Designing a nanobody against a site-specific integrase

This site, on a site-specific integrase from Pseudomonadota, asks a binder to handle two kinds of chemistry at once. Its largely helical surface mixes leucine, isoleucine, valine and phenylalanine with glutamates and several arginines, so a partner must cover oily side chains without stranding the charged ones beside them. All structures and binding changes here are a computational model's predictions, not observations.

Target sequence: MRSQRPNELGKSIERFFREYLPTLRGTSRHTIRNYRDALVLFLRFTSSQTAKAIEDLDLVDFTAKQVQDFLAFLEAERHNGVATRNARLAALHTFSRFLATEQPAYLAELQRVLVPTFLGT

Starting nanobody: QVQLVESGGGSVQAGGSLRLSCAASGSISGVVYMGWFRQAPGKEREGVAALFVLFGTKYYADSVKGRFTVSLDNAKNTVYLQMNSLKPEDTALYYCAATEEFPYDQLSADEYEYWGQGTQVTVSA

Folding the sequences together gives this model.
């Protein structure tokens, strides 16, 4: 019988929203929902770019290149306000810091995601 | 607002199979988990199966593992519970539930916001 390995990206997203944001960060419900929306948008973008269904995405797909390409995508959509774009980047950076504490095999790539990519900072 | 409508309940002999359906409608874009719960007379409502909508991750109570399968048809916004090898102790009112929050326990009824009216499953010996 084959043993199925759990999807680590999906598990990490569950822990991030279930435990990390509300418990360790004390994050408001409004901010948690905004971060959820940002991650869903990023996953949809990455799914389109990689031709993988969202359920098939994993930690290897959460890369500095994908984050940079996502930011370029957001920039090309000129109707997003600066505050909305920065909130979406903040969500990805917060998730990347969370992942870095739990996934040492991916630490180098996650640190590259955190190199300054904020607009205007 | 999310509306949930269950169907597919009925009576079956032990060893039989049933398939429950739960059609979701309304403002469902924020739903992250859907699940099946059951309540037998005189007992507490208990989690049966749940599904993380984005990644398709499935959660089952130990009492139903290997016998029940939860699945989602995204095109129809419908969650199914395939129940095989049914036992008399599976007799209960089965509820569909959904939430826009990330539950700590995916099988805890307290963490689900939206509920259907329930569909009766009766398994005779």
């Amino acid at each position: 019988m084959r043993s199925q390995r759990p999807n680590e990206l999906g598990k990490s997203i569950e822990r991030f929203f279930r435990e990390y944001l509300p418990t360790l960060r004390g994050t408001s419900r409004h901010t948690i929902r905004n971060y959820r929306d940002a991650l869903v948008l990023f996953l949809r973008f990455t799914s389109s770019q990689t031709a993988k269904a969202i359920e098939d995405l994993d930690l290897v797909d959460f890369t500095a290149k994908q984050v940079q390409d996502f930011l370029a995508f957001l920039e090309a959509e000129r109707h997003n306000g600066v505050a909305t774009r920065n909130a979406r980047l903040a969500a990805l950076h917060t998730f990347s810091r969370f992942l870095a504490t739990e996934q040492p095999a991916y630490l180098a790539e996650l640190q590259r995601v955190l190199v300054p990519t904020f607009l205007g900072t | 607002q999310v509306q949930l409508v269950e169907s597919g309940g009925g009576s079956v002999q032990a060893g039989g199979s049933l398939r429950l359906s739960c059609a979701a409608s309304g403002s469902i874009s924020g739903v992250v988990y859907m699940g099946w719960f059951r309540q037998a007379p005189g007992k507490e409502r208990e989690g049966v199966a749940a599904l993380f909508v984005l990644f398709g991750t499935k959660y089952y109570a130990d009492s139903v593992k290997g016998r029940f399968t939860v699945s989602l048809d995204n095109a129809k916004n419908t969650v199914y519970l395939q129940m095989n090898s049914l036992k008399p102790e599976d007799t209960a009112l089965y509820y569909c539930a959904a939430t826009e929050e990330f539950p700590y326990d995916q099988l805890s009824a307290d963490e689900y916001e939206y509920w259907g009216q329930g569909t009766q499953v009766t398994v005779s010996a």

Numbering runs sequentially along each chain, not by an antibody scheme. At the start, the binder's CDR2 loop sets F55 among target N7, L9, G10, I13, L43, I54 and E55. Binder Y33 and Y59 hydrogen-bond to target E14, while CDR3 reaches target F17, R18, R29, R33 and R36. Each step applies binder substitutions to the running best and is compared with it.

Problem: What does F55→W/E101→L do to the starting design?

Solution: Predicted affinity falls sharply, and the model cannot place the binder reliably. Tryptophan may be too bulky for the hollow around target L9, I13 and L43, while leucine cannot keep binder E101's salt bridges to target R29 and R33. Either could be responsible.

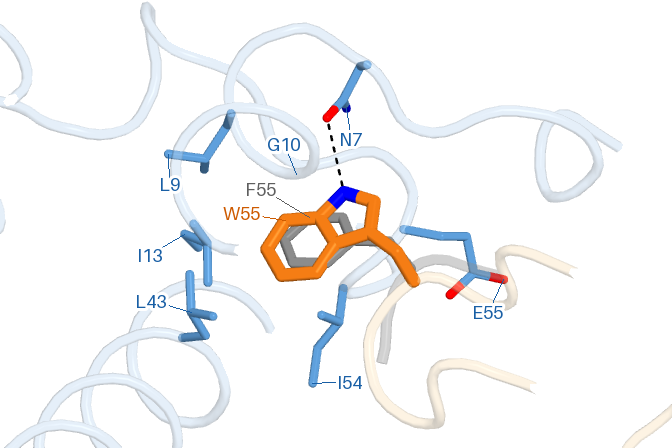
F55→W beside target L9, I13, L43 and I54, with the old side chain gray, the new one orange and target residues blue. In every panel, a dashed line is a polar contact in that particular model; the text follows the consensus of the predictions, so the two can differ.

Problem: How does Y59→L/F102→L fare?

Solution: It is expected to hurt badly, leaving no dependable pose. Leucine at binder 59 cannot hydrogen-bond to target E14, and at 102 it offers less surface than the ring that lay against target I13, E14, F17 and R36.

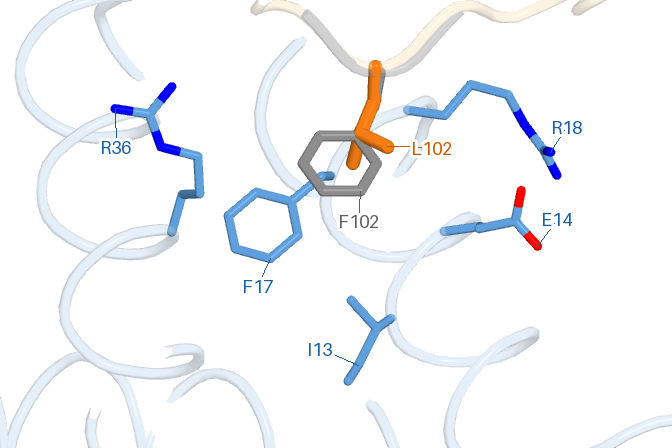
F102→L, laid onto the earlier pose, near target I13, E14, F17 and R36.

Problem: What follows from T57→S/F102→Y?

Solution: Predicted affinity increases, and this becomes the running best. Binder S57 meets target P6, where threonine had no steady partner. Binder Y102 keeps target F17 and trades I13, E14 and R36 for R18, a polar neighbor that may suit its hydroxyl. Binder F55 gains a backbone hydrogen bond with target E55, although binder E100 and E101 lose their bonds to target R36 and R33, respectively. Neither substitution can be credited alone.

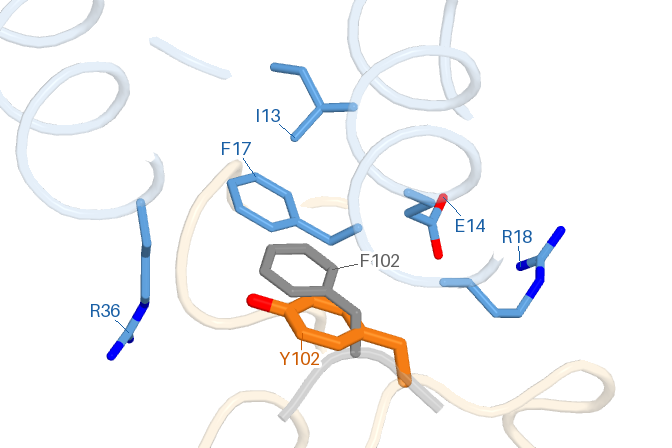
F102→Y among target I13, E14, F17, R18 and R36.

Problem: What happens with G30→S/F55→M/Y59→R?

Solution: The trio is predicted to destabilize the complex severely, and the binder's placement becomes uncertain. Binder G30 only grazed target R33 and R36. Methionine replaces the rigid ring at 55 with a flexible chain, and arginine, though able in principle to pair with target E14, has a different reach from tyrosine.

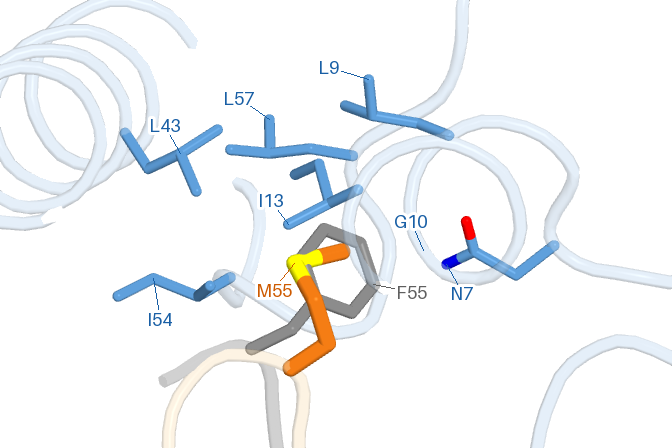
F55→M with target L9, I13, L43 and I54.

Problem: What is the effect of S29→T/L54→V/G56→D?

Solution: A large drop in affinity is predicted, with no trustworthy pose. Binder S29 bonded to target R36 through its backbone, which threonine could also do. Valine shortens the side chain touching target R36 and V40, and aspartate at 56 may bring a repelling charge near target E55.

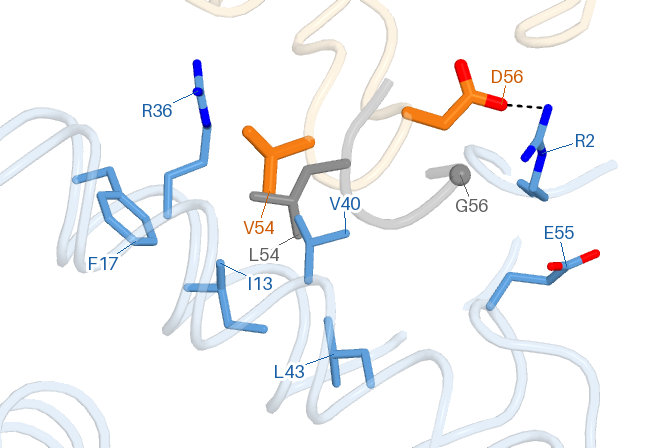
L54→V/G56→D near target R36, V40, L43 and E55.

Problem: Where does F55→W/K58→R/Y104→W lead?

Solution: Predicted affinity decreases steeply, and no clear binding arrangement emerges. The substitution at binder 58 keeps the charge of a residue that merely brushed target Q4 and E55. Crowding by tryptophan seems likelier, either in the hollow at 55 or where binder Y104 rested on target R18 and E19.

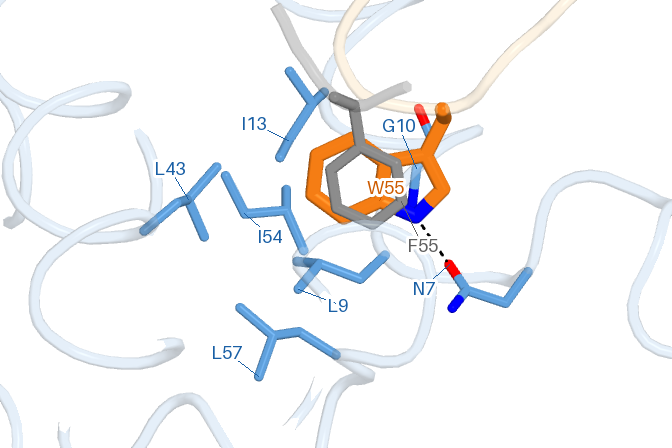
F55→W amid target N7, L9, I13, L43 and I54.

Problem: What comes of V31→F/Y59→I?

Solution: The pair is expected to hurt greatly, and the model settles on no pose. Binder V31 bonded to target R36 through its backbone, which a bulky ring could displace. Isoleucine removes the tyrosine that touched target P6 and hydrogen-bonded to E14.

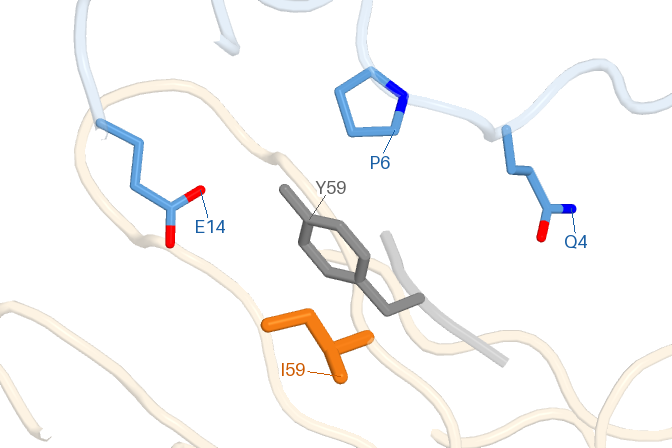
Y59→I near target Q4, P6 and E14.

Problem: How does the complex respond to S29→R/G30→H/F52→M?

Solution: Predicted affinity falls. Binder R29 exchanges a backbone bond to target R36 for a salt bridge with D37, and binder H30 leans on target R33. Binder M52 keeps target I13 but loses the ring's contact with E14. The new CDR1 contacts apparently do not repay what is given up.

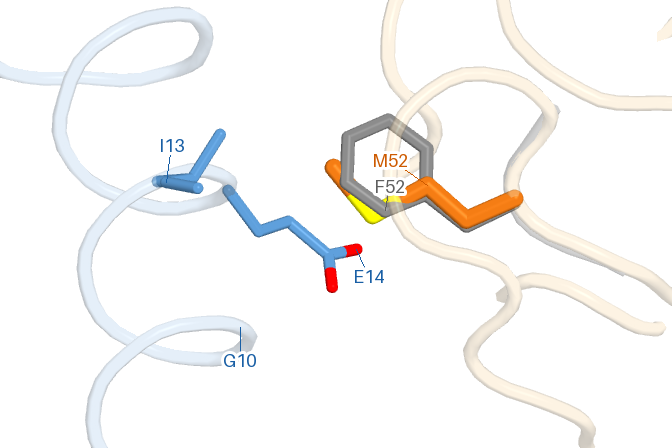
F52→M beside target G10, I13 and E14.

Problem: What does Y33→F/L54→P bring?

Solution: Predicted affinity drops a long way, and the pose is unreliable. Phenylalanine lacks the hydroxyl with which binder Y33 could bond to target E14. Proline removes the leucine lying against target R36 and V40 and may distort CDR2 right beside binder F55.

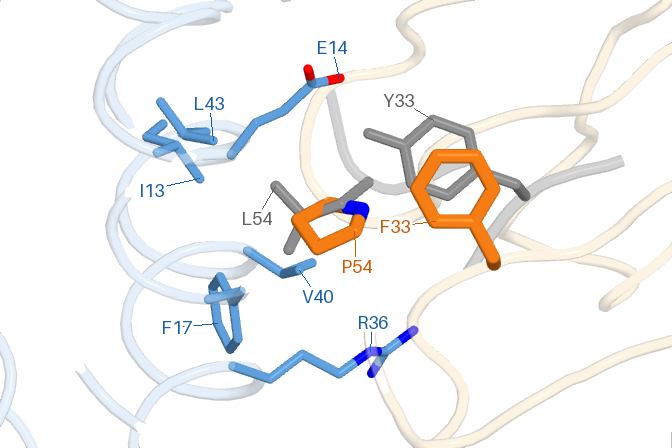
L54→P/Y33→F with target E14, R36 and V40.

Problem: What is the result of F55→M/S57→G?

Solution: This is predicted to destabilize the complex greatly, with no credible placement. Methionine may fill the hollow at target L9, I13 and L43 less well than a flat ring. Glycine removes the side chain at binder 57, which touched target P6, and may loosen the loop.

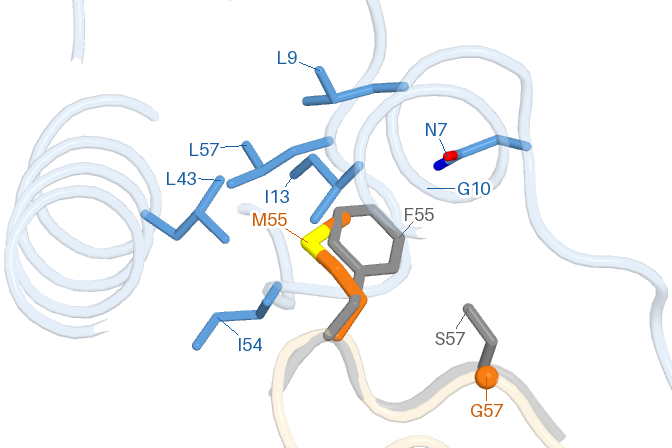
F55→M near target L9, G10, I13 and L43.

Problem: How does Y33→W/F52→Y compare?

Solution: Predicted affinity decreases heavily, and the binder finds no settled position. Both original rings touched target E14. Tryptophan changes the size and hydrogen-bond geometry at binder 33, while tyrosine at 52 may push a hydroxyl toward oily target I13.

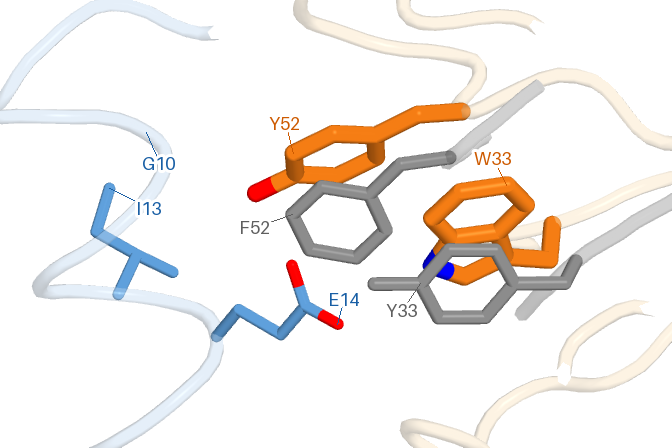
F52→Y/Y33→W around target G10, I13 and E14.

Problem: What does G30→N/Y33→R/F55→Y change?

Solution: It is expected to hurt substantially. Yet polar contacts appear: binder N30 hydrogen-bonds to target R36, binder R33 and K58 form salt bridges with target E14 and E55, respectively, and binder Y55 bonds to the backbone of target E55 and L57. However, the ring at 55 loses target N7, I13 and L43, and binder Q106 loses its bond to target E14. The added bonds may be poor compensation for lost hydrophobic burial.

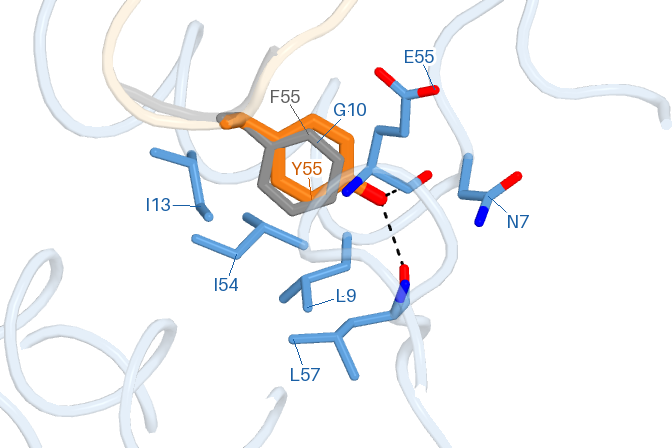
F55→Y with target L9, I13, I54, E55 and L57.

Problem: What should we expect from G30→L/Y59→F?

Solution: Predicted affinity falls steeply, without a dependable pose. Leucine adds oily bulk where binder G30 skimmed target R33 and R36. Phenylalanine keeps the ring at 59 but cannot hydrogen-bond to target E14, which hints that the hydroxyl matters, though it is not tested alone.

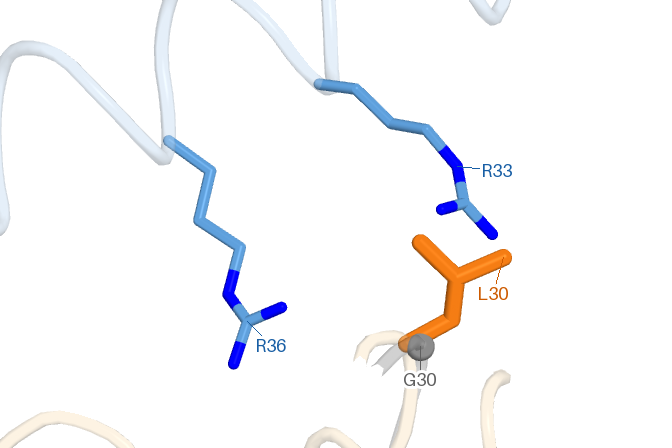
G30→L, laid onto the earlier pose, near target R33 and R36.

Problem: How does F55→W/Y59→P/Y104→W turn out?

Solution: The combination is predicted to destabilize the complex severely, and its arrangement is unresolved. Proline removes binder Y59's bond to target E14 and constrains the backbone. Larger rings must also fit the hollow at 55 and the surface at target R18 and E19, so several causes are plausible.

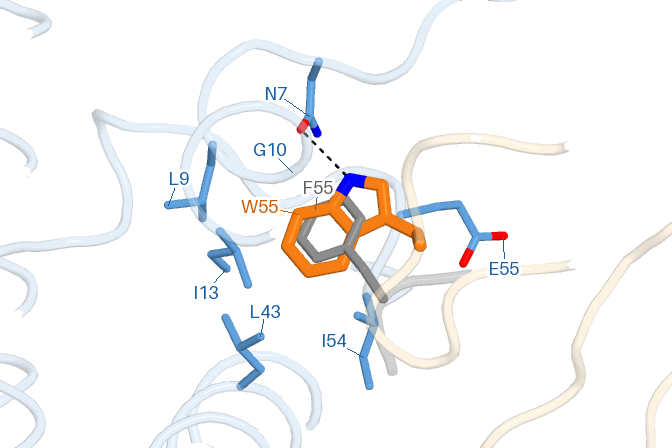
F55→W among target L9, I13, L43, I54 and E55.

Problem: What happens with G30→S/L54→S?

Solution: Predicted affinity decreases. Binder S30 only grazes target R36, and binder S54 keeps target V40 but loses R36. Binder F55 moves away from target N7, L9 and G10 toward F17, R36 and L39, suggesting that leucine at 54 helps hold the neighboring ring in place.

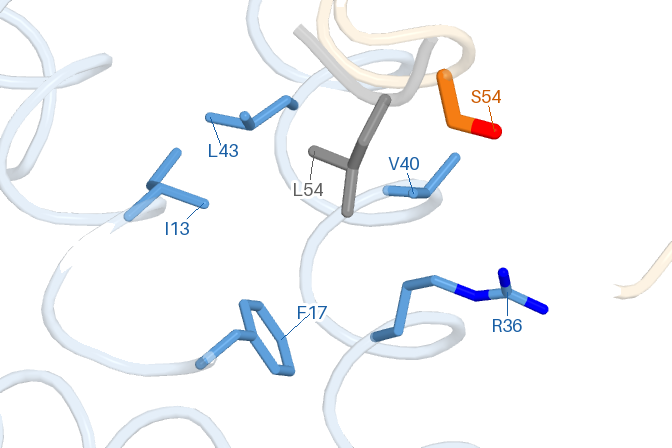
L54→S near target I13, F17, R36, V40 and L43.

Problem: What is the effect of Y104→K/Q106→L?

Solution: Predicted affinity rises, giving a new running best with a shifted pose. Binder K104 makes a backbone hydrogen bond to target R18, replacing the tyrosine's contact with R18 and E19. Binder L106 gives up glutamine's bond to target E14 and rests against R18, whose hydrocarbon stem can suit a leucine. Binder S57 now bonds to target E14, and binder L54 moves from target R36 and V40 to I54. The gain may belong to the whole rearrangement.

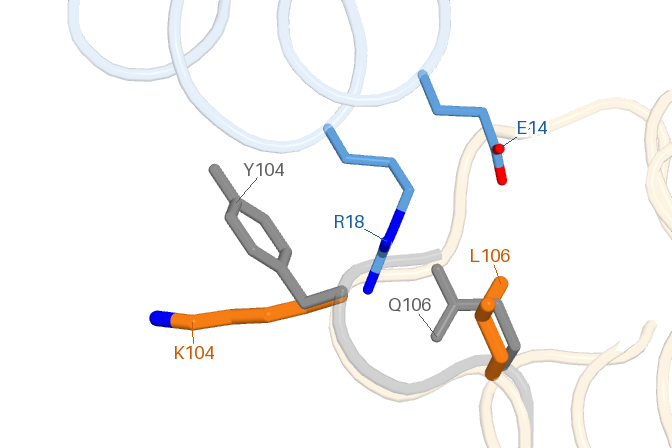
Y104→K/Q106→L, with the old binder laid onto the new pose, beside target E14 and R18.

Problem: What does I28→T/G56→L/E100→D do?

Solution: It is expected to help, and all three substitutions carry forward. Binder 28 has no steady target contact before or after, and binder D100 keeps the backbone bond to target R36 that E100 makes in the shifted pose. Binder L56 lies against target E55, where glycine only brushed target M1, while binder S57 loses its bond to target E14. The leucine's added surface is a plausible cause, but it is not isolated.

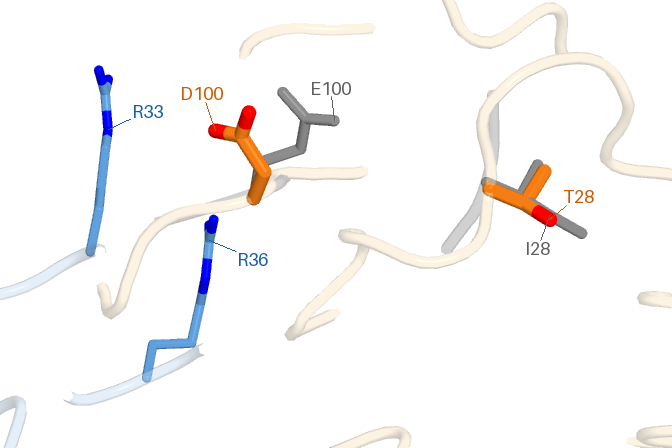
E100→D/I28→T with target R33 and R36.

Problem: How does Y33→R/S57→I fare?

Solution: Predicted affinity falls sharply, and the model cannot position the binder with confidence. Arginine could pair with target E14 but sacrifices the ring that covered it. Isoleucine adds branched bulk where binder S57 lightly touched the same glutamate. The running best stands.

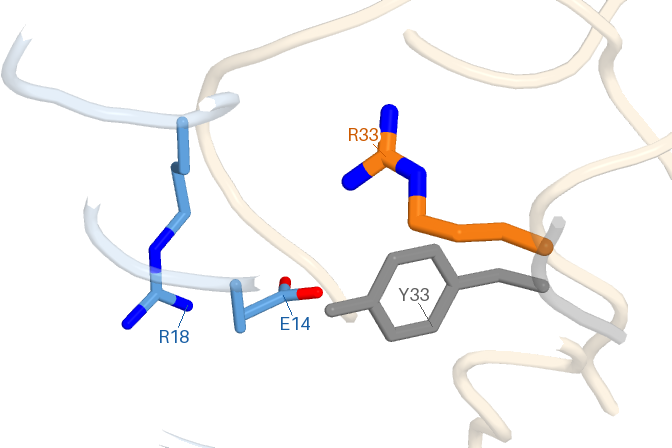
Y33→R near target E14 and R18.

The overall best design carries I28→T/G56→L/T57→S/E100→D/F102→Y/Y104→K/Q106→L. Its predicted affinity is far higher than the starting design's, and its interface is modelled with confidence.

Final sequence: QVQLVESGGGSVQAGGSLRLSCAASGSTSGVVYMGWFRQAPGKEREGVAALFVLFLSKYYADSVKGRFTVSLDNAKNTVYLQMNSLKPEDTALYYCAATDEYPKDLLSADEYEYWGQGTQVTVSA

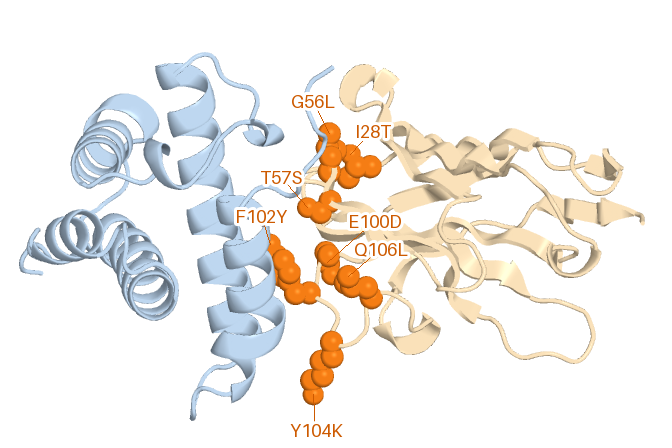
The final complex, with the target pale blue, the binder pale orange and side chains that differ from the start as orange spheres.

What does this target want from a binder? The predictions favor phenylalanine at binder 55, in the hollow lined by target L9, I13, L43 and I54, flanked by leucines at 54 and 56. Around target E14, they favor tyrosines at binder 33 and 59, which offer both a ring and a hydrogen bond, with phenylalanine at 52.

In CDR3, they favor an acidic residue at 101 for target R29 and R33, tyrosine at 102 against target F17, R18 and R36, and leucine at 106 against target R18. Backbone hydrogen bonds complete the interface, from binder D100 to target R36 and from binder P103 and K104 to target R18.

The predictions argue against replacing the rings at binder 33, 52, 55 and 59, shrinking L54, enlarging G30, or trading hydrophobic burial for extra polar bonds. Because every step combines substitutions, these preferences are inferred from patterns and not established for any single position.